# A carrier domain's helix edge, one replacement at a time

The surface this antibody covers is a mixed one. Oily leucines, valines and a methionine sit among tyrosines, and around them lie charged residues of both signs: several arginines, an aspartate and a glutamate. It belongs to the carrier domain of the reducing polyketide synthase pksF from the fungus Alternaria solani. Carrier domains hold a growing chain on a flexible arm attached to a conserved serine.

Every structure and outcome below is a model's prediction; none was measured in a laboratory.

The target sequence: QATDIVVEAIQTQLSSLLVVSKDDIDSQRAIYRYGVDSLVAVEMRNWFSKAIGADVGTADIMSDISIWLLAVKVAGKS

The starting antibody, as its two variable domains: VH: EVQLVESGGGLVKPGGSLRLSCAASGFTFSDADMNWVRQAPGKGLEWVGRINTKAAGAPTDYAAPVKGRFTISRDDSKNTLYLQMNSLKSEDTAVYYCTTYDVSDDTGEPVEYWGQGTLVTVSS VL: QSVLTQPPSVSGAPGQRVTISCTGSSSNSELGGYVYWYQQLPGTAPKLIIYGKNNRPSGVPDRFSASKSGPSASLAITGLQAEDEADYYCQSNHYNGEYLAVFGTGTKVTVL

Folding the sequences together gives this model.
Amino acid sequence: QATDIVVEAIQTQLSSLLVVSKDDIDSQRAIYRYGVDSLVAVEMRNWFSKAIGADVGTADIMSDISIWLLAVKVAGKS
Amino acid sequence: EVQLVESGGGLVKPGGSLRLSCAASGFTFSDADMNWVRQAPGKGLEWVGRINTKAAGAPTDYAAPVKGRFTISRDDSKNTLYLQMNSLKSEDTAVYYCTTYDVSDDTGEPVEYWGQGTLVTVSS
Amino acid sequence: QSVLTQPPSVSGAPGQRVTISCTGSSSNSELGGYVYWYQQLPGTAPKLIIYGKNNRPSGVPDRFSASKSGPSASLAITGLQAEDEADYYCQSNHYNGEYLAVFGTGTKVTVL
């Protein structure tokens, strides 16, 4: 499904930005919980725009919304 | 413009307590995650901990040497970040900085802010 | 405990190139993805000079650059100038059940 593809992409990008195993990234938890700070959030926003084509603000990336819910929002534009 | 001003440093005996404050102005404090970083005299930088926004539930993270002894809190009504330091040890002697990053609306690049630091000396 | 090891000092004459290494000390094959670099002039707070893979904030000269290969990162200063005399720190973000920001041990750059 589109949501699952976006979840996998987020997990892959987080493991490239941080020292964390992709397998340890639970989609029911927020990105912030994995050690994203404001600098990493800027990189994530730019990645969403360039790689996914989604306009995701740094406030959403730093929020307590789960990776899965964020993926629903990104995928659910159709 | 943006200012971060630390205060509350001083001389304290081992086992004592001290509360540092970081007064913030010139930006929307309630939207910012905040960090404490310390530097012992003549030594390198050491991250102490962080606190996220109240909107995110104000979660905190701490470096291992201070976990259980230090508590970071924030009061958004006063634009102030706090560091409560308990059970102080000589190795806690350092200049303590509060820091944050923001994103420039004009360029999209990160903008860093650091305070001037406040000295904590733990000595008998 | 996580440690990012840097040489204690490097030196060079004006106009020369110096490099500062930053190496993880654990079994991790990666140095935390992105590595940030800070400059600290004497008596001042640190200043961010490299973020992301090799991005410079506005006002940082292009003679500063960074690279990363496996567990090691490097900051290069070309065209060394007297005002580059400072302490330099790398920093990475790590997660193994909890968040940790790790600074390097620091390198003093001396301009001869």
């Amino acid at each position: 499904q589109a949501t699952d593809i976006v979840v996998e992409a987020i997990q892959t990008q987080l493991s490239s930005l941080l020292v964390v195993s992709k397998d340890d990234i639970d989609s029911q938890r927020a990105i912030y919980r994995y050690g994203v700070d404001s600098l990493v959030a800027v990189e994530m926003r730019n990645w969403f725009s360039k790689a996914i084509g989604a306009d995701v603000g740094t406030a959403d990336i730093m929020s307590d919304i789960s990776i899965w819910l964020l993926a629903v929002k990104v995928a659910g534009k159709s | 413009e943006v200012q971060l001003v630390e205060s509350g440093g001083g001389l304290v005996k081992p086992g004592g307590s001290l509360r540092l404050s970081c007064a913030a102005s010139g930006f929307t404090f309630s939207d910012a995650d905040m960090n404490w970083v310390r530097q012992a005299p003549g030594k390198g930088l050491e991250w102490v901990g962080r606190i996220n926004t109240k909107a995110a539930g104000a979660p905190t993270d701490y470096a291992a040497p201070v976990k259980g002894r230090f508590t970071i809190s924030r009061d958004d009504s006063k634009n102030t970040l706090y560091l409560q330091m308990n059970s102080l040890k000589s190795e806690d002697t350092a200049v303590y900085y509060c820091t944050t990053y923001d994103v420039s609306d004009d360029t999209g690049e990160p903008v860093e802010y650091w305070g001037q630091g406040t000295l904590v000396t733990v000595s008998s | 405990q996580s440690v990012l090891t840097q040489p204690p000092s490097v030196s060079g004459a004006p106009g020369q190139r110096v490099t500062i290494s930053c190496t993880g000390s654990s079994s991790n094959s990666e140095l935390g993805g992105y590595v940030y670099w800070y400059q600290q002039l004497p008596g001042t707070a640190p200043k961010l000079i490299i973020y992301g893979k090799n991005n410079r904030p506005s006002g940082v000269p292009d003679r500063f650059s960074a690279s990363k290969s496996g567990p090691s990162a490097s900051l290069a200063i070309t065209g060394l100038q007297a005002e580059d005399e400072a302490d330099y720190y790398c920093q990475s973000n790590h997660y193994n059940g909890e968040y940790l920001a790790v600074f390097g041990t620091g390198t003093k750059v001396t301009v001869l």

Residues are numbered sequentially along each chain as shown, not by an antibody numbering scheme. H: marks the binder's heavy chain and L: its light chain; target residues are called target residues.

In the starting model, H:Arg50 and H:Asn52, both in the second heavy-chain loop (CDR-H2), lie against target Tyr32. The side chain of H:Asp33 hydrogen-bonds to target Ser38. The third heavy-chain loop (CDR-H3) reaches target Leu39, Val42 and Arg45, while light-chain tyrosines cover target Leu17, Arg33, Tyr34, Gly35, Leu39 and Glu43. Each step below applies its replacements to the running best, the strongest design so far by prediction.

## Step 1: L:p.Asn93Thr

L:p.Asn93Thr, in the third light-chain loop (CDR-L3), is predicted to weaken binding, so the starting design remains the running best. L:Asn93 has only slight contact with target Leu18, Gly35, Asp37 and Val40. The model does not place the threonine with confidence. Threonine is polar too but lacks asparagine's amide, and that may matter near target Asp37, though such light contacts explain little.

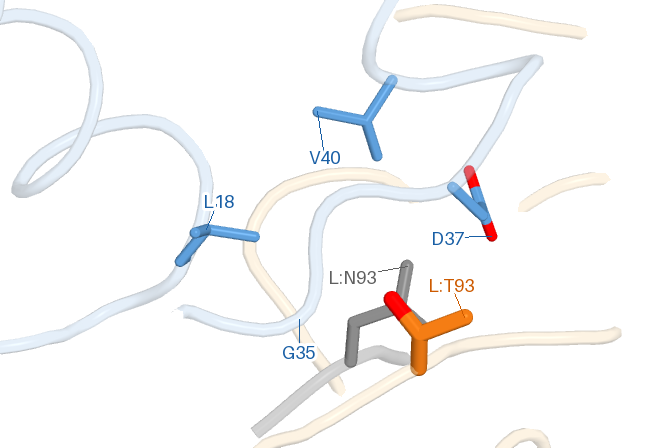
L:p.Asn93Thr beside target Leu18, Gly35, Asp37 and Val40, with the old side chain in gray, the new one in orange and the target's residues in blue. In every panel, a dashed line is a polar contact in that particular model; only those that persist from model to model count as bonds in the text.

## Step 2: H:p.Asn52Ile

H:p.Asn52Ile, in CDR-H2, is predicted to bind more tightly and becomes the running best. The asparagine touches target Tyr32, and its side chain hydrogen-bonds to the backbone of target Met62. Isoleucine gives up that bond but stays against Tyr32. Nearby, H:Ala56 gains contact with Tyr32 and a hydrogen bond to it through its own backbone, while H:Arg50 no longer rests on that ring. One possible reason is that an oily side chain suits the aromatic ring well enough to offset the lost bond.

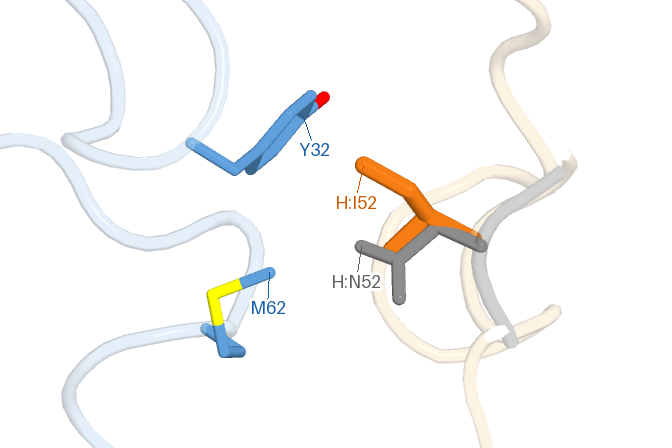
H:p.Asn52Ile beside target Tyr32 and Met62.

## Step 3: H:p.Arg50Phe

Also in CDR-H2, H:p.Arg50Phe is predicted to bind more weakly, and the running best stands. The arginine's side chain hydrogen-bonds to the backbone of target Tyr32 and Val36. Phenylalanine lies against Tyr32 instead, and its side chain cannot form hydrogen bonds of that kind, which probably contributes to the loss. The bond from H:Asp33 to target Ser38 disappears as well. A new salt bridge between H:Asp105 and target Arg45 does not make up the difference.

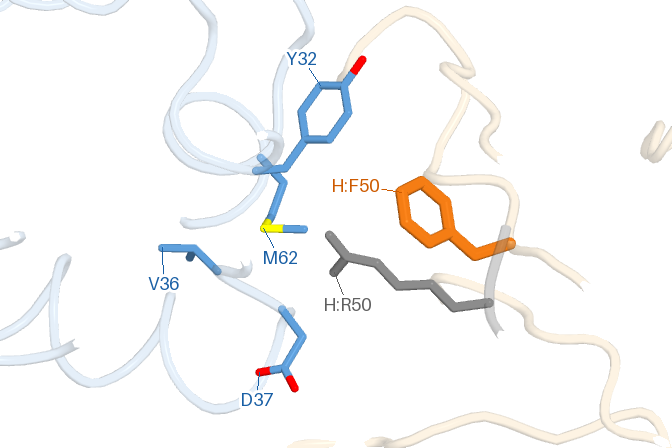
H:p.Arg50Phe beside target Tyr32, Val36, Asp37 and Met62.

## Step 4: H:p.Val103Tyr

With H:p.Val103Tyr, in CDR-H3, the design is predicted to bind more weakly, and it is not carried forward. The valine touches target Val42. The tyrosine appears to do more: it reaches target Ser38, Val42 and Thr58, and its side chain hydrogen-bonds to the Ser38 backbone. The contacts therefore don't explain the result. The much larger side chain may carry a cost in fit that a contact list doesn't show.

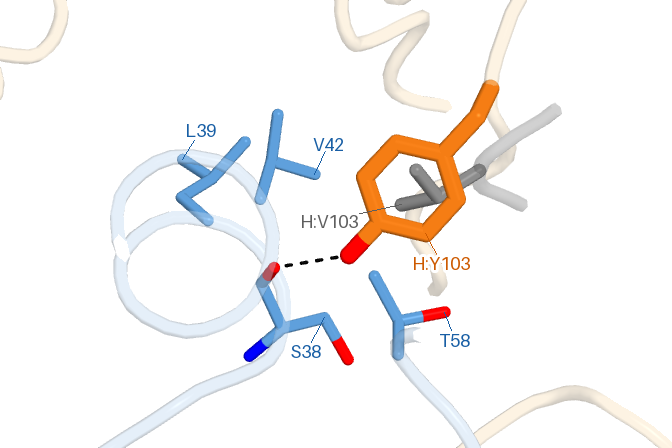
H:p.Val103Tyr beside target Ser38, Leu39, Val42 and Thr58.

## Step 5: L:p.Tyr95Ser

L:p.Tyr95Ser, in CDR-L3, is predicted to strengthen binding and is the new running best. The tyrosine lies across target Val20, Arg33 and Tyr34. Serine covers less, keeping Tyr34 and adding a side-chain hydrogen bond to the backbone of target Arg33. Elsewhere, H:Ala56 moves from target Tyr32 to target Ala59, Met62 and Ser63, and L:His94 loses target Val19. A smaller side chain may let the two surfaces settle together better.

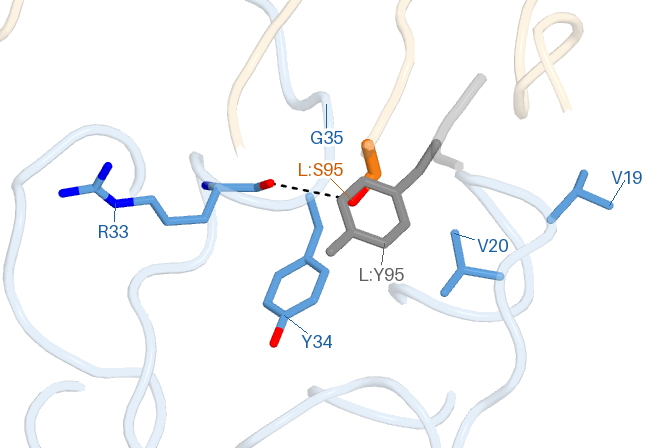
L:p.Tyr95Ser beside target Val19, Val20, Arg33, Tyr34 and Gly35.

## Step 6: H:p.Ile52Val + L:p.Ser95Leu

This pair, H:p.Ile52Val in CDR-H2 and L:p.Ser95Leu in CDR-L3, is predicted to weaken binding, leaving the running best in place. The heavy-chain change looks quiet, since isoleucine and valine both rest on target Met62. On the light chain, serine's hydrogen bond to the Arg33 backbone and its contact with target Tyr34 both go, and leucine finds no lasting contact. Leucine cannot replace the hydrogen bond, which may be part of the cost, but the two replacements were not tested apart.

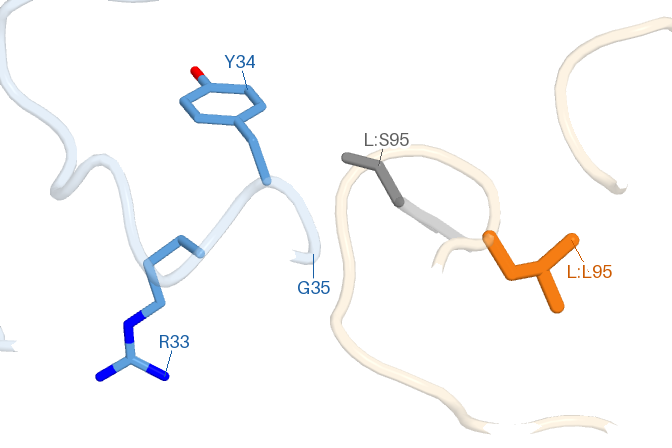
L:p.Ser95Leu, one of this step's two replacements, beside target Arg33, Tyr34 and Gly35.

## Step 7: H:p.Arg50Tyr + L:p.Asn93Pro

Together, H:p.Arg50Tyr in CDR-H2 and L:p.Asn93Pro in CDR-L3 are predicted to bind far more weakly, and the running best is kept. Before the change, the H:Arg50 side chain hydrogen-bonds to the backbone of target Val36, and L:Asn93 touches and hydrogen-bonds to target Asp37. Neither new residue is placed with confidence, so its contacts can't be read. Proline's side chain has no polar group to offer Asp37, a plausible part of the loss, but the shares of the two replacements are unknown.

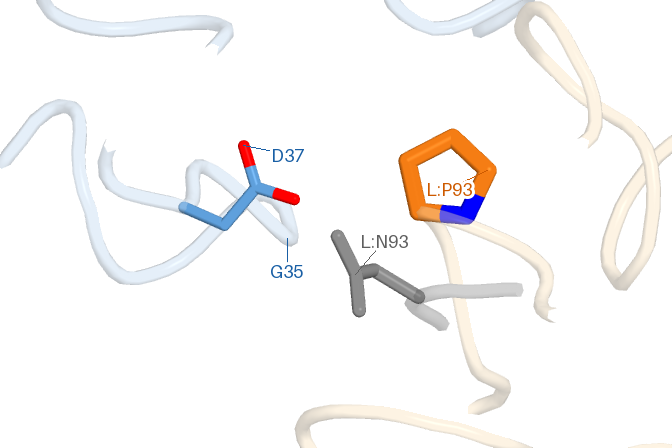
L:p.Asn93Pro, one of this step's two replacements, laid onto the earlier design's pose beside target Gly35 and Asp37.

## Step 8: H:p.Asp105Glu

For H:p.Asp105Glu, in CDR-H3, predicted binding is about the same, so the running best does not change. The aspartate has no lasting contact with the target here, whereas the glutamate forms a salt bridge with target Arg45. L:Tyr51 also gains contact with target Leu39, but L:Ser95 loses its bond to the Arg33 backbone. Glutamate keeps the negative charge on a longer side chain, which probably helps it reach the arginine; the loss elsewhere may cancel the benefit.

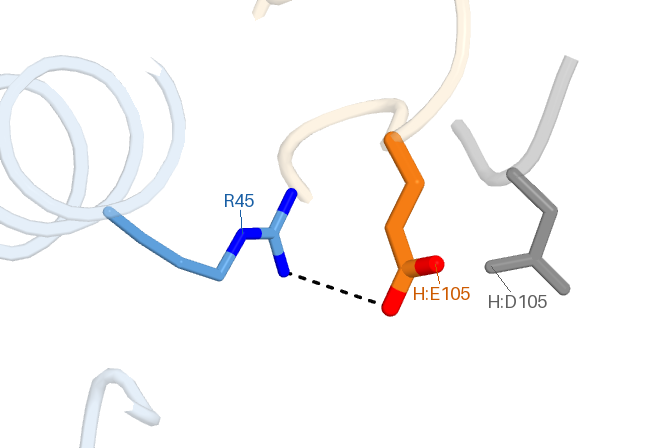
H:p.Asp105Glu beside target Arg45, with the old binder laid onto the new pose.

## Step 9: H:p.Ile52Asn + L:p.Asn96Gly

The pair H:p.Ile52Asn in CDR-H2 and L:p.Asn96Gly in CDR-L3 is predicted to bind more tightly and becomes the running best. It returns position 52 to its starting residue, and the asparagine rests on target Met62 as the isoleucine did. L:Asn96 had no lasting contact, and the glycine only grazes target Tyr34.

The larger changes lie nearby. H:Asp61 gains a salt bridge with target Arg33, while L:Gly32, through its backbone, and L:Ser95, through its side chain, both hydrogen-bond to the backbone of target Val19. In exchange, H:Asp33 loses Ser38, H:Arg50 loses the Val36 backbone and H:Pro59 loses Tyr32. The new polar contacts may outweigh the lost ones, but the gain can't be assigned to either replacement.

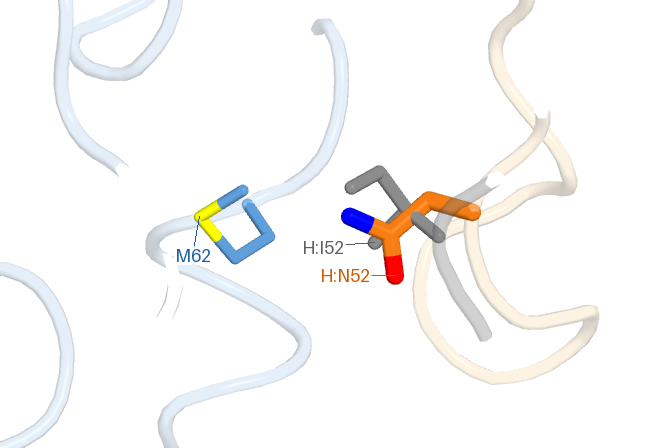
H:p.Ile52Asn, one of this step's two replacements, beside target Met62.

## Step 10: L:p.Gly97Asn

L:p.Gly97Asn, in CDR-L3, is predicted to weaken binding greatly, and it is set aside. The glycine's backbone hydrogen-bonds to target Arg29 and to the backbone of target Arg33. The asparagine keeps no lasting contact, and the whole pose shifts. H:Ala56 leaves target Ala59 and Met62, and H:Asp61 no longer rests on Tyr32, though H:Arg50 regains its bond to the Val36 backbone. Glycine can adopt backbone shapes that other residues disfavor, so the loop may depend on it here.

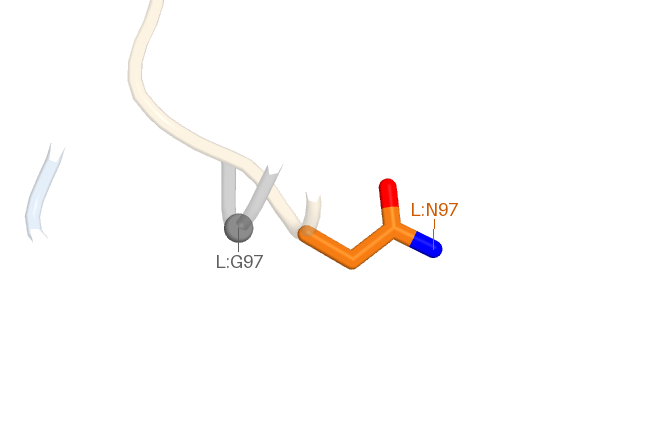
L:p.Gly97Asn, with the old binder laid onto the new pose and no target residue close enough to be drawn.

## Step 11: L:p.Ser95Val

At L:p.Ser95Val, in CDR-L3, predicted binding is essentially unchanged, and the running best stays. The serine's side chain hydrogen-bonds to the backbone of target Val19. Valine trades that bond for contact with target Val20 and Tyr34. Oily contact may roughly repay the lost polar one.

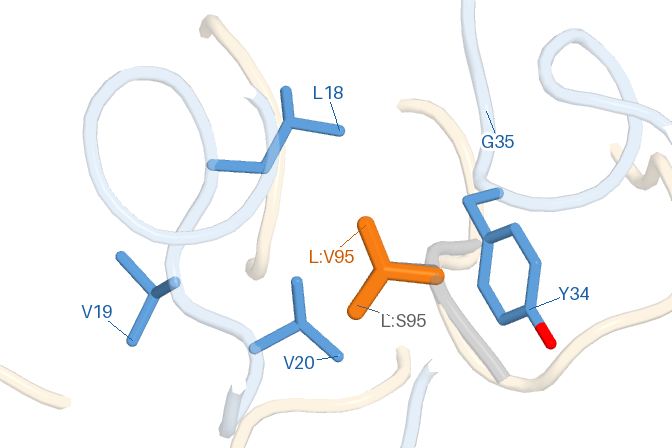
L:p.Ser95Val beside target Leu18, Val19, Val20, Tyr34 and Gly35.

## Step 12: H:p.Asp105Glu

H:p.Asp105Glu, in CDR-H3, comes up again on a changed background, and again no real difference in binding is predicted. The running best is retained. This time the aspartate already forms a salt bridge with target Arg45, along with a hydrogen bond from its backbone. Glutamate keeps the salt bridge and adds a hydrogen bond to target Thr58, but the backbone bond goes, and L:Tyr36 loses target Leu39. Both residues carry the negative charge that suits Arg45, which probably explains why they rank alike.

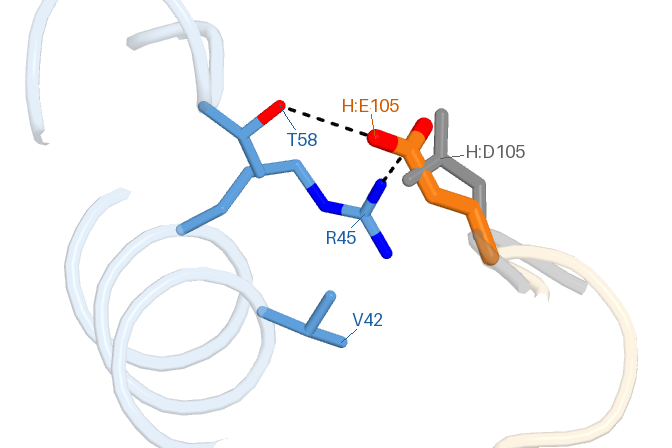
H:p.Asp105Glu beside target Val42, Arg45 and Thr58.

## Step 13: L:p.Gly52Ala

L:p.Gly52Ala, in the second light-chain loop (CDR-L2), is predicted to bind much more weakly, so it is not kept. The glycine merely brushes target Leu39, and the alanine has no lasting contact. The losses are elsewhere: the salt bridge from H:Asp105 to Arg45, and the bonds from L:Gly32 and L:Ser95 to the Val19 backbone. H:Tyr101 gains Leu39. How one added methyl group leads to all this is not visible in the contacts.

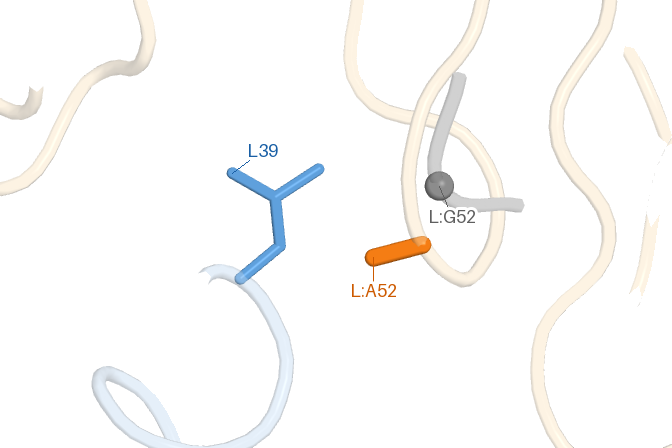
L:p.Gly52Ala beside target Leu39.

## Step 14: L:p.Asn28Leu + L:p.Gly33Asn

Both L:p.Asn28Leu and L:p.Gly33Asn fall in the first light-chain loop (CDR-L1), and together they are predicted to bind far more weakly. The running best holds. Position 28 has only faint contact with target Val19 before and after. At position 33, glycine lightly meets target Leu18, while asparagine touches target Ser16 and hydrogen-bonds to its backbone.

The pose shifts, costing H:Asn52 and H:Ala56 their contact with target Met62, even as H:Asp33 regains Ser38. The added bulk at position 33 may push the loop out of place, but the pair was not separated.

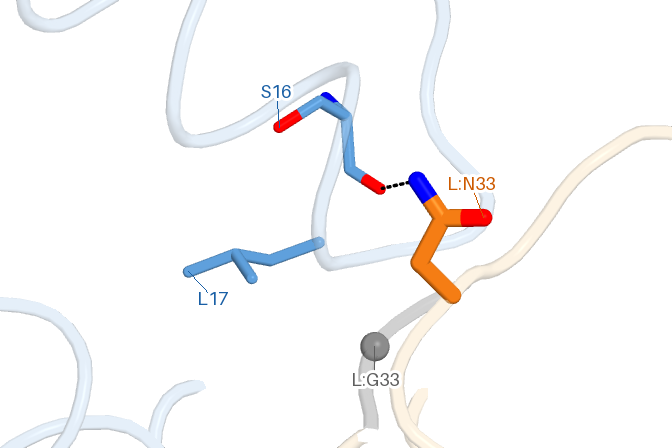
L:p.Gly33Asn, one of this step's two replacements, beside target Ser16 and Leu17, with the old binder laid onto the new pose.

## Step 15: H:p.Arg50Lys

H:p.Arg50Lys, in CDR-H2, is predicted to strengthen binding and becomes the running best. Arginine and lysine both lie against target Tyr32. Around the lysine, H:Asp33 hydrogen-bonds to target Ser38, H:Asn52 to the Met62 backbone, and H:Pro59 returns to Tyr32. H:Tyr101 loses Ser38, and L:Gly97 loses its backbone bond to Arg33. Lysine keeps the positive charge with a slimmer end group, which may give its neighbors room.

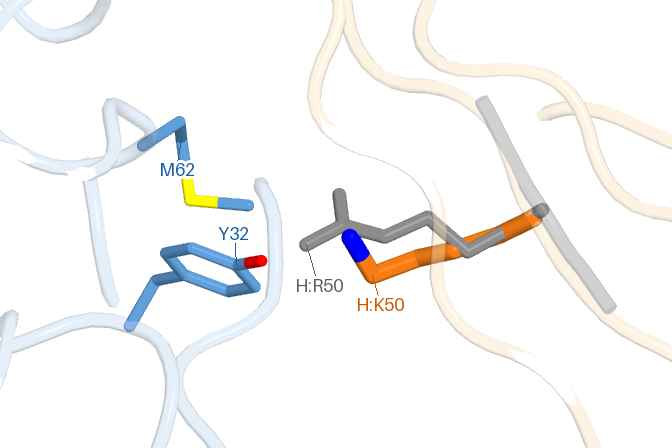
H:p.Arg50Lys beside target Tyr32 and Met62.

## Step 16: L:p.Asn93Arg

L:p.Asn93Arg, in CDR-L3, is predicted to weaken binding by a wide margin, and the running best remains. The asparagine touches target Gly35, and its side chain hydrogen-bonds to the Gly35 backbone and to target Asp37. Arginine forms a salt bridge with Asp37 but loses Gly35. The bonds from H:Asp33 to Ser38 and from L:Gly32 and L:Ser95 to Val19 vanish too. Opposite charges attract, yet the longer side chain may disturb the close fit around it.

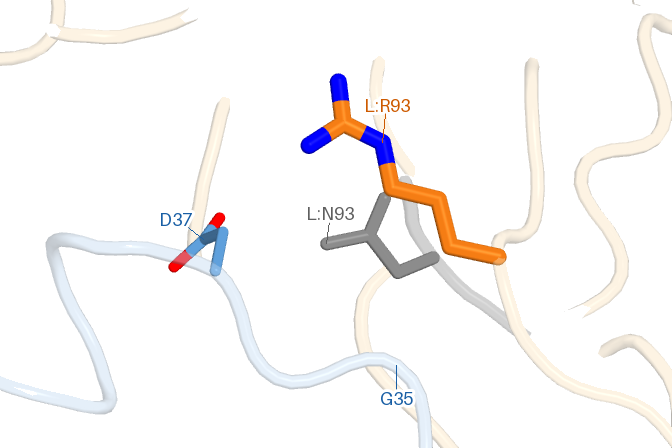
L:p.Asn93Arg beside target Gly35 and Asp37.

## Step 17: L:p.Gly32Tyr

L:p.Gly32Tyr, in CDR-L1, is predicted to bind far more weakly and is not carried forward. The glycine pairs backbone to backbone with target Val19. Tyrosine touches target Val20 instead, and both that pairing and the L:Ser95 bond to Val19 are lost. A large side chain probably keeps the loop from coming as close.

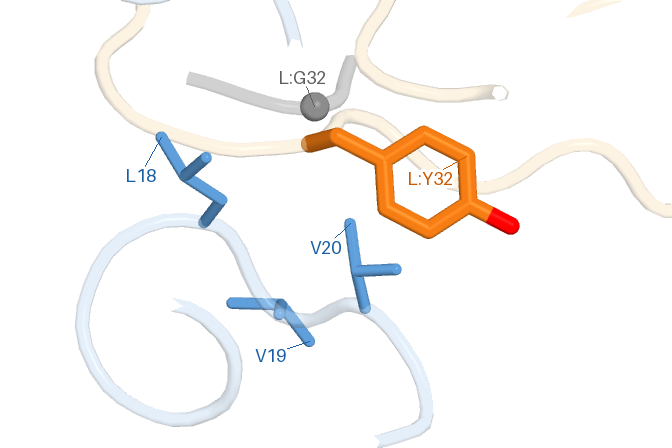
L:p.Gly32Tyr beside target Leu18, Val19 and Val20.

## The design that stands at the end

The overall best is the design from step 15. It differs from the start by H:p.Arg50Lys + L:p.Tyr95Ser + L:p.Asn96Gly, and is predicted to bind far more tightly than the starting antibody.

The final sequence: VH: EVQLVESGGGLVKPGGSLRLSCAASGFTFSDADMNWVRQAPGKGLEWVGKINTKAAGAPTDYAAPVKGRFTISRDDSKNTLYLQMNSLKSEDTAVYYCTTYDVSDDTGEPVEYWGQGTLVTVSS VL: QSVLTQPPSVSGAPGQRVTISCTGSSSNSELGGYVYWYQQLPGTAPKLIIYGKNNRPSGVPDRFSASKSGPSASLAITGLQAEDEADYYCQSNHSGGEYLAVFGTGTKVTVL

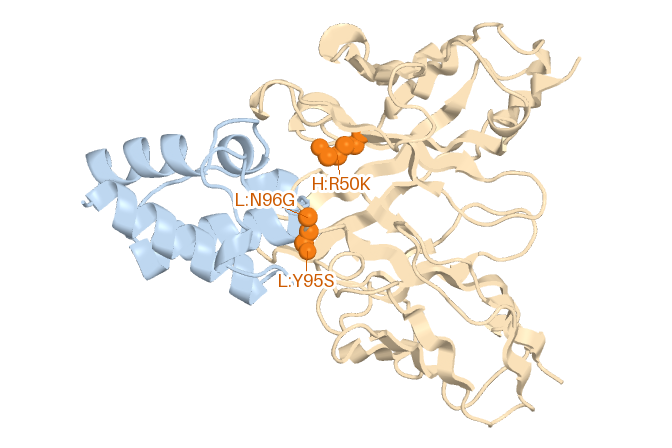
The whole final complex, with the target in pale blue, the binder in pale orange and the side chains that differ from the start as orange spheres.

## What this target wants from a binder

On the heavy chain, the predictions favor a positive charge at position 50, against target Tyr32. Lysine ranks above arginine, phenylalanine ranks below it, and tyrosine fell far behind in a pair. Position 52 is less settled: isoleucine beat asparagine early on, yet asparagine returned within a winning pair. An acid at position 105 suits target Arg45, with aspartate and glutamate equivalent. At position 103, valine is favored over tyrosine.

On the light chain, asparagine at position 93 looks hard to replace beside target Gly35 and Asp37. Threonine and arginine both ranked lower, as did proline in a pair. Position 95 favors a modest side chain: serine beat tyrosine and matched valine, while leucine lost only in company. Glycine is strongly favored at positions 32, 52 and 97, and perhaps at 33, where the evidence comes from a pair.

The models advise against filling tight spots with bulk, and against judging a replacement by its new contacts alone. Tyrosine at H:103 and arginine at L:93 both gained attractive interactions, and both were still predicted to bind more weakly.